Engineer: The target is an HPt domain-containing protein from Desulfovibrionaceae.

Target sequence: MEKNMDFIDGSERFDLQSALDRFSGDHELLEEAISIFKEEAVKHLEGIQANMDQNELKIISEKAHTLKGECGAVGAVKAQAISLTVEKSANGGDFVEVQKLFPLLEKEILLAIKLLPEVRKQLNS

Starting nanobody: QVQLVESGGGLVQAGGSLRLSCAASGFTFSIRIMWWYRQAPGKEREWVAAIDKDGSDTWYADSVKGRFTISRDNAKNTVYLQMNSLKPEDTAVYYCNVDTFSRRTLLLDYWGQGTQVTVSA

Co-folded model of the target and the binder:
């Protein structure tokens, strides 16, 4: 098992099959959800970044909570896990941990935005 | 101004190899994921490969896995695509791409002009 393998879908990064199942196998609905996710995820990610500049941990926690739900809806499970950790760290007052986590969250959101459409095309319905 | 310039395309027989280059400028290359796409005549542009900022992770479309290798040289602000065991269906214009988040806008998306790869039977 290779960690740098070119498999896009897997238990560590994406679980689009579970997302598709929640949409009752409707590929068009999932495609629409991924499209909405792209727009909303960028918005919340920018919101977290802006509030890191002002050390507003409560607002960061709220945006991370929403982003966590958005990631879960489309099967972006690694981004979801990082969003949860950001939420918990912000709630716990750990600004240093939030700052450390943000680049990882940004990376996983970008990967989800660019690759979820490709992973969806590979799903059997 | 972001600028991406692809080179290294050409005509090659099936089974052959080509190495594409993409020279980047106008942004902090060493902190960005870099992407290769291609577009065959009459088809939509499709993703080929991507590489993390330090080269530690790489990702490939199923159609090129095992044949293509993406790499980067952050000192030269250049990303590469080594294409081996080329097939006629690899014939396309190949594009280099970078996406970046803006503090105030949606995802910004930049493309090069492309380089033609033609694989003859």
């Amino acid at each position: 098992m290779e960690k740098n393998m070119d498999f896009i879908d897997g238990s560590e990064r994406f679980d689009l099959q579970s997302a598709l199942d929640r949409f009752s196998g409707d590929h068009e609905l999932l495609e629409e959800a991924i499209s909405i996710f792209k727009e909303e995820a960028v918005k919340h990610l920018e919101g977290i970044q802006a509030n890191m500049d002002q050390n507003e941990l409560k607002i960061i926690s709220e945006k991370a909570h929403t982003l966590k739900g958005e990631c879960g809806a489309v099967g972006a499970v690694k981004a979801q896990a990082i969003s949860l950790t950001v939420e918990k760290s912000a709630n716990g007052g750990d600004f240093v941990e939030v700052q450390k986590l943000f680049p990882l969250l940004e990376k996983e959101i970008l990967l989800a935005i660019k690759l979820l459409p490709e992973v969806r095309k590979q799903l059997n319905s | 101004q972001v600028q991406l310039v692809e080179s290294g395309g050409g005509l090659v027989q099936a089974g052959g190899s080509l190495r594409l280059s993409c020279a980047a400028s106008g942004f902090t290359f060493s902190i960005r994921i870099m992407w290769w796409y291609r577009q065959a005549p009459g088809k939509e542009r499709e993703w080929v490969a991507a590489i993390d900022k330090d080269g530690s992770d790489t990702w490939y479309a199923d159609s090129v896995k095992g044949r293509f290798t993406i790499s980067r040289d952050n000192a030269k602000n250049t990303v590469y695509l080594q294409m081996n065991s080329l097939k006629p269906e690899d014939t396309a214009v190949y594009y280099c791409n970078v996406d970046t988040f803006s503090r105030r806008t949606l995802l910004l998306d930049y493309w090069g002009q492309g380089t033609q790869v033609t694989v003859s039977a």

Analyst: All structures and effects on binding described here are computational predictions, not experimental measurements.

Engineer: Numbering sequentially along each chain, the first candidate is D109Y in the binder's CDR3, where the aspartate has no stable contact with the target. What happens?

Analyst: It scores below the starting design, which remains the reference. The tyrosine only grazes the target's K114, although binder T105 picks up contact with target E46. Removing a negative charge near that lysine may cost more than the ring offers.

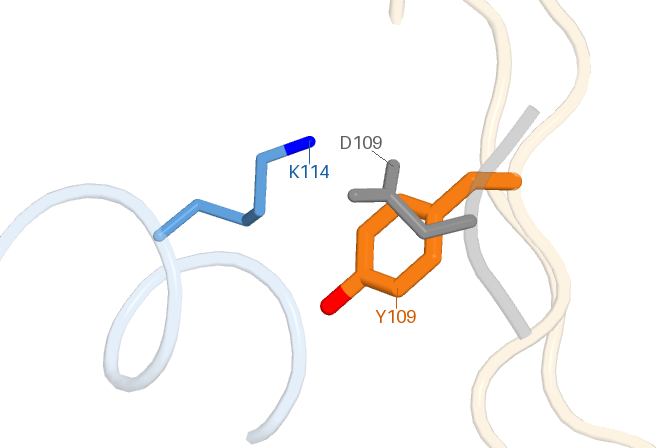
D109Y beside target K114, with the old side chain gray, the new one orange and target residues blue. Dashes in these pictures mark polar contacts in a single prediction; the discussion ignores those that don't recur across predictions.

Engineer: What about L106Y, also in CDR3? The leucine rests against the target's V42.

Analyst: Predicted binding is essentially unchanged, so the reference stays. The tyrosine finds no lasting partner. Elsewhere, binder E44 gains a salt bridge to target K121, while binder Y37 loses its hydrogen bond to target K114. These changes may offset each other.

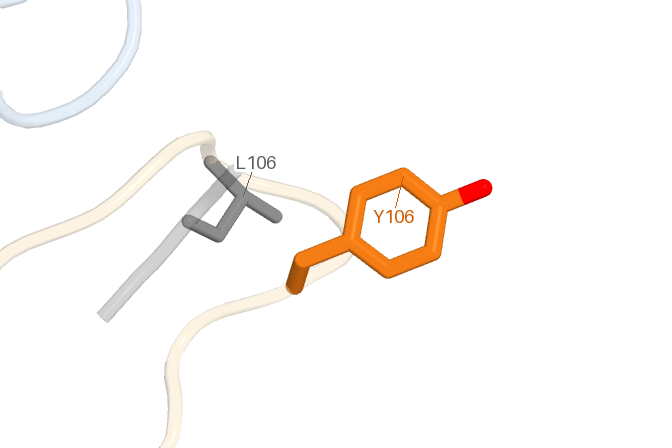
L106Y, with the old binder overlaid on the new pose and no target residue near enough to draw.

Engineer: N97 in CDR3 forms a hydrogen bond with the target's K114. How does N97Y fare?

Analyst: It brings a large predicted loss, and the binder can no longer be placed reliably. Binder Y37 and D99 also meet that lysine in the reference, so a bulky ring probably crowds a closely fitted polar site.

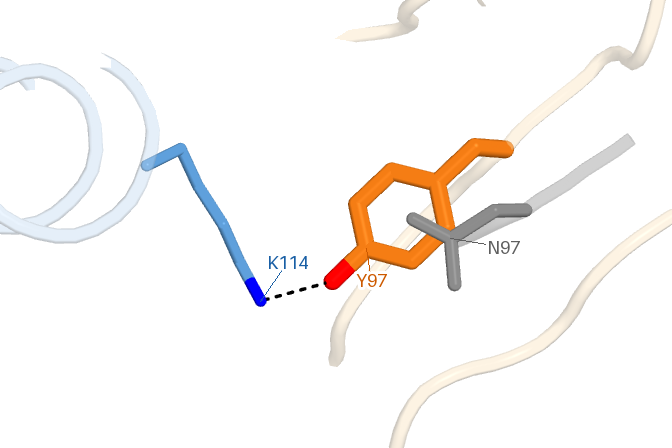
N97Y, shown with target K114.

Engineer: In CDR2, D57 makes a salt bridge with the target's K107. What does D57Y do?

Analyst: It is predicted to impair binding severely. The pose is too uncertain to describe new contacts, but tyrosine gives up the negative charge and adds bulk, and either could matter beside the lysine.

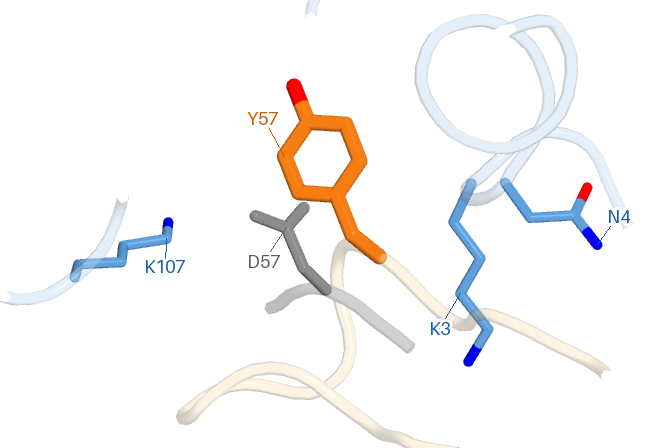
D57Y, shown with target K3, N4 and K107.

Engineer: Next is I33P in CDR1, where the isoleucine lies against the target's L111.

Analyst: That scores far below the reference, with no trustworthy model of the complex. Proline restricts the backbone and lacks an amide hydrogen, so it may distort the strand leading to binder W35 as well as disturb the hydrophobic contact.

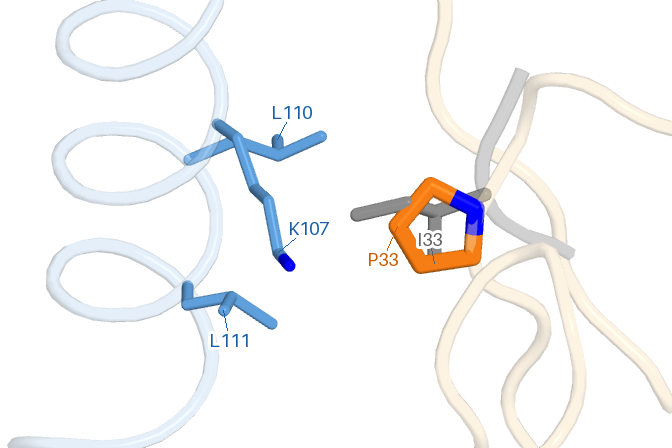
I33P, shown with target K107, L110 and L111.

Engineer: And D57S, replacing the aspartate paired with target K107 by a small polar residue?

Analyst: The predicted effect is negative, though less so than with tyrosine, and the placement is again uncertain. Serine adds no bulk, so the loss common to both edits points to the missing charge.

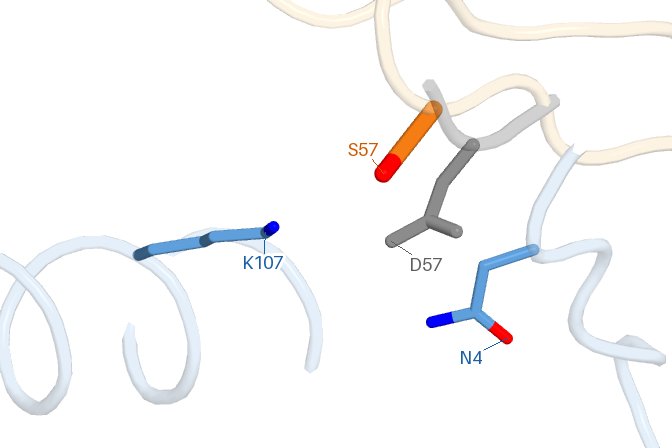
D57S, shown with target N4 and K107.

Engineer: D52 in CDR2 also forms a salt bridge to the target's K107. How does D52G compare?

Analyst: It is predicted to weaken binding sharply, and no dependable pose emerges. Glycine removes the carboxylate and may loosen the loop too. Binder D57 apparently cannot make up for that on its own.

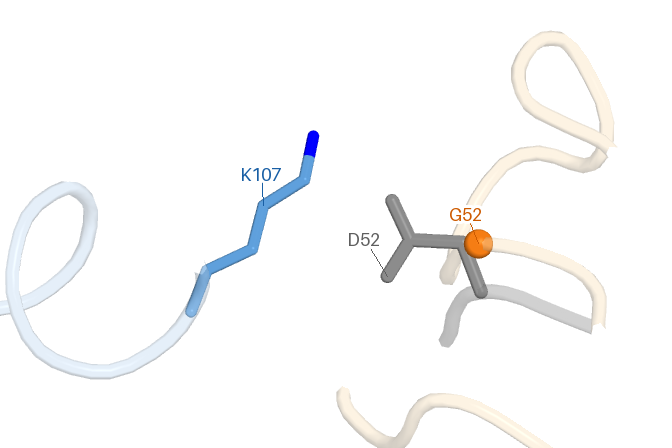
D52G, shown with target K107.

Engineer: What about D57E, which lengthens the side chain bridging to target K107?

Analyst: This is a predicted gain, and the candidate becomes the reference. The glutamate keeps the salt bridge to K107 and adds one to the target's R13, although binder Y37 loses its hydrogen bond to target K114. The extra methylene probably lets the same charge reach both basic residues, which neither tyrosine nor serine could pair with in this way.

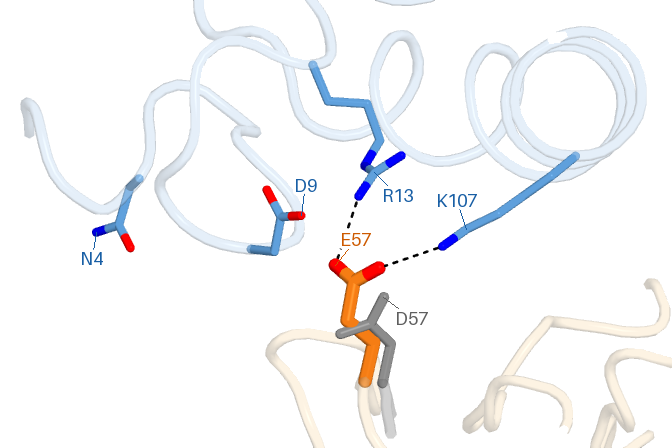
D57E, shown with target N4, D9, R13 and K107.

Engineer: With E57 carried forward, we come to F101M in CDR3. In the starting model, the phenylalanine sits against the target's V42, L45, E106, L110 and I113.

Analyst: It scores about level with the reference, so F101 stays. Methionine touches a smaller area, at target L45 and E106. That narrower footprint does not explain the tie, but a flexible hydrophobic side chain seems able to stand in for the ring.

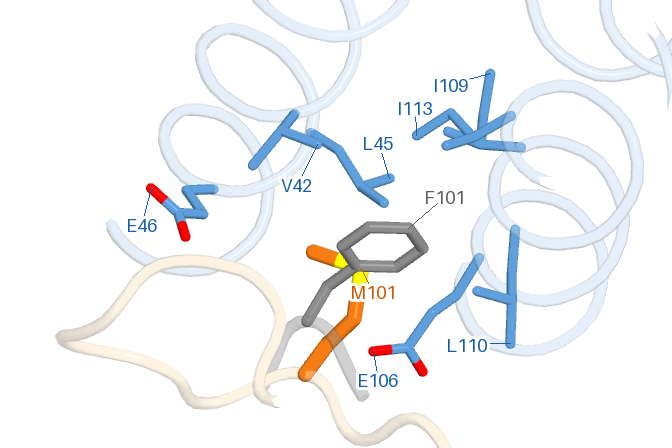
F101M, shown with target V42, L45, E46, E106, I109, L110 and I113.

Engineer: W35 in CDR1 covers the target's L110, L111, K114 and L115. What follows from W35R?

Analyst: A large predicted loss, with the binding geometry left in doubt. Arginine would put a positive charge among leucines and next to a lysine, which is probably a poor substitute for a broad aromatic surface.

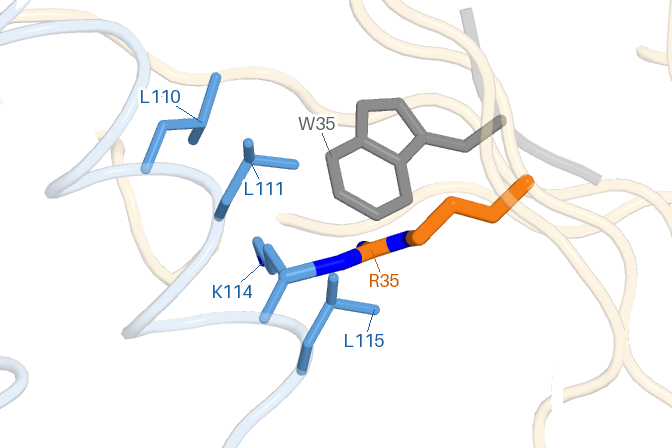
W35R, shown with target L110, L111, K114 and L115.

Engineer: Then T105G in CDR3, where the threonine has no consistent contact with the target.

Analyst: It is predicted to strengthen binding greatly, and the new reference carries D57E/T105G. The glycine itself only brushes the target's E46 and Q49. Around it, binder R32 gains a salt bridge to target E106, and binder F101 moves from target V42 and L110 toward E46 and Q49. The benefit is probably indirect: without a branched side chain, the loop can settle into a different shape.

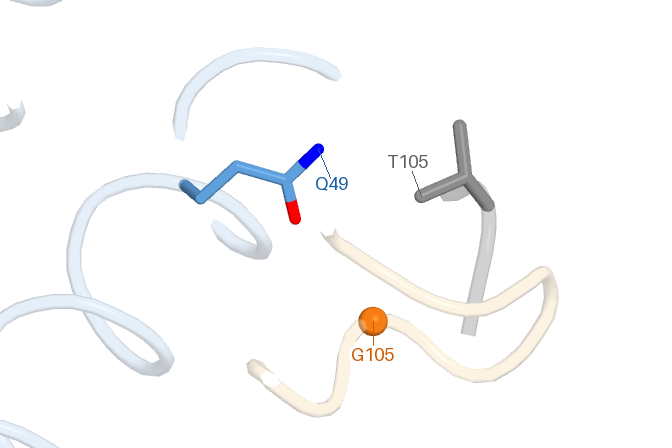
T105G near target Q49, with the old binder overlaid on the new pose.

Engineer: What if that glycine, lightly touching target E46 and Q49, is replaced through G105E?

Analyst: The candidate scores far below the reference, so G105 stays. The glutamate makes no sustained contact. Binder R32 loses its bridge to target E106, binder D52 no longer packs against target K107, and binder F101 shifts from target E46 to I109 and L110. As with threonine, a side chain here may hinder the loop's fit, and this one could also be repelled by E46.

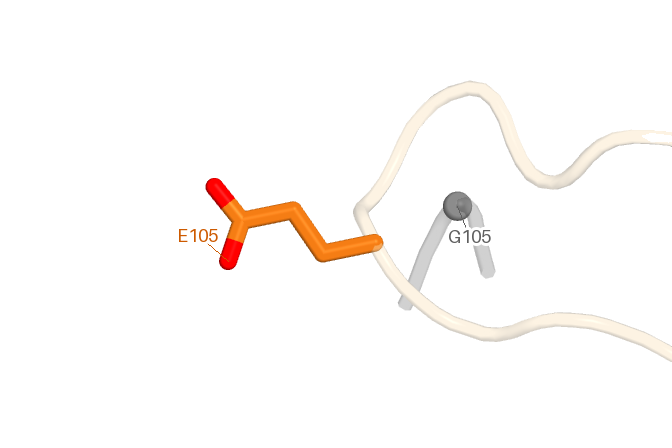
G105E, with the old binder overlaid on the new pose and no target residue within drawing range.

Engineer: In the present reference, binder L106 only skims the target's E46. Does L106I change anything?

Analyst: The predicted effect is neutral, and leucine is kept. Isoleucine skims E46 in the same way. With so little contact, moving the branch point of the side chain probably makes little difference.

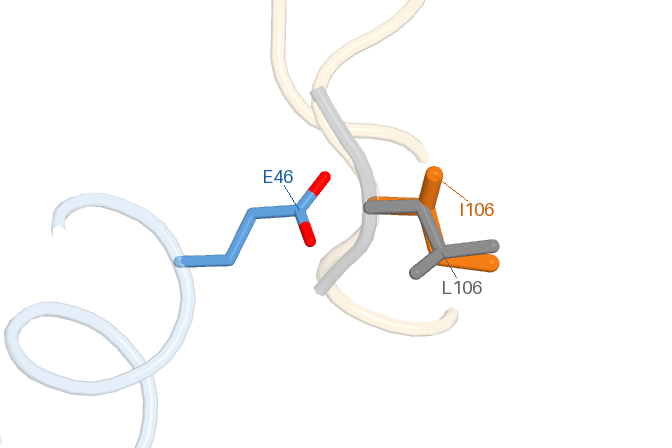
L106I, shown with target E46.

Engineer: Next is R103G in CDR3. The arginine paired with the target's D53 at the start, but has no regular partner in the reference.

Analyst: It is predicted to improve binding, making D57E/R103G/T105G the reference. The backbones of binder G103 and S102 now form hydrogen bonds to the target's E46, and binder F101 regains target V42 and L110. In exchange, binder R32 loses its bridge to target E106, while binder I33 and D99 lose contact with target L111 and L110, respectively. Glycine probably lets the loop turn its backbone amides toward the E46 carboxylate, which seems to outweigh those losses.

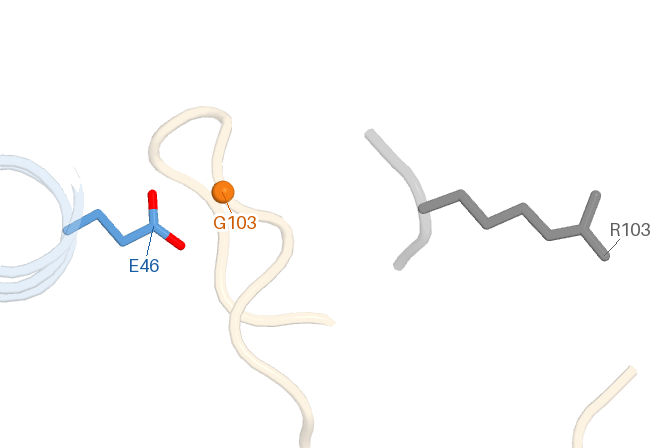
R103G beside target E46, with the old binder overlaid on the new pose.

Engineer: How does L106Y do on this background, where the leucine has only marginal contact with target V42 and E46?

Analyst: Again there is no appreciable predicted change, and the reference stands. Tyrosine makes the same glancing contacts, while neighbouring binder L107 comes to rest on target V42. Position 106 appears to lie at the rim, with room for a ring but little for it to grip.

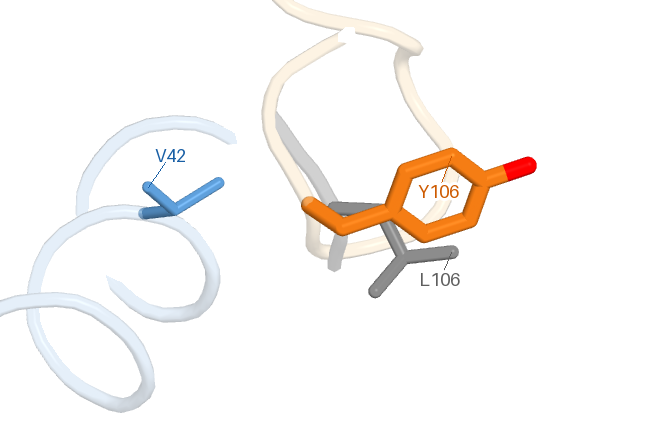
L106Y, shown with target V42.

Engineer: And W35M, at the tryptophan spanning the target's L110, L111, K114 and L115?

Analyst: That is a predicted loss, though milder than with arginine, so W35 stays. Methionine holds on to K114 alone. Binder I33 gains contact with target L110 and L111, evidently without compensating. Hydrophobic character seems insufficient here, and the breadth of the indole ring probably matters as well.

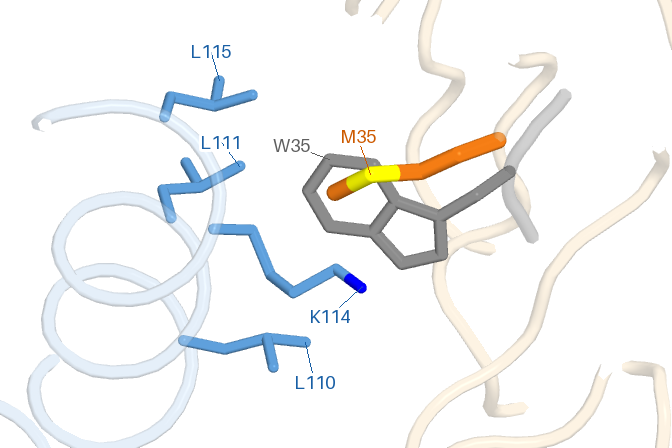
W35M, shown with target L110, L111, K114 and L115.

Engineer: What about L106F, at the leucine just brushing target V42 and E46?

Analyst: It scores on a par with the reference and is not carried forward. Phenylalanine brushes the same residues, while binder I33 gains contact with target L111 and binder L107 with target V42. Like the tyrosine and isoleucine results, this suggests that the position has little influence.

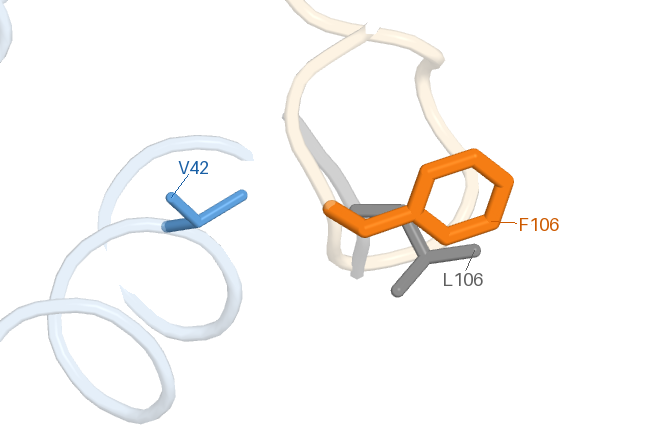
L106F, shown with target V42.

Engineer: Which design is best overall, and what does this target want from a binder?

Analyst: The best is D57E/R103G/T105G, which scores far above the start and has a confidently predicted interface.

Final nanobody: QVQLVESGGGLVQAGGSLRLSCAASGFTFSIRIMWWYRQAPGKEREWVAAIDKDGSETWYADSVKGRFTISRDNAKNTVYLQMNSLKPEDTAVYYCNVDTFSGRGLLLDYWGQGTQVTVSA

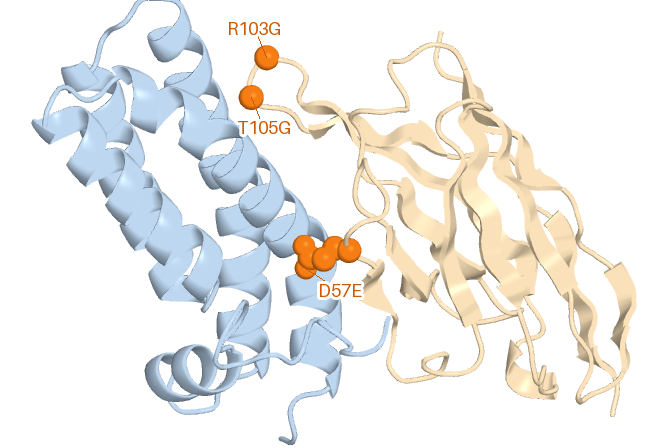
The whole final complex, with the target pale blue, the binder pale orange and the side chains that differ from the start as orange spheres.

Analyst: The predictions favor broad hydrophobic cover over the target's helical leucines, flanked by partners for its lysines. Binder W35 spans target L110, L111, K114 and L115, and does better than methionine or arginine. Binder F101 covers target V42, L45, E106 and L110, and methionine was tolerated there before the loop edits. Binder W47, W59 and L107 extend the packing, though no candidate tests them.

For the target's K107, the predictions favor acidic residues at binder positions 52 and 57, with glutamate at 57 also reaching target R13. Target K114 is held by hydrogen bonds from binder Y37 and N97 and salt bridges from binder D99 and D109. At the target's E46, the predictions favor backbone over side chains: with glycines at 103 and 105, the binder's main chain from S102 through G105 forms hydrogen bonds to that glutamate.

They argue against removing the binder's negative charges near those lysines, and against tyrosine at 97, proline at 33, or threonine or glutamate at 105. Binder position 106 accepts every replacement tried, with no predicted benefit from any of them.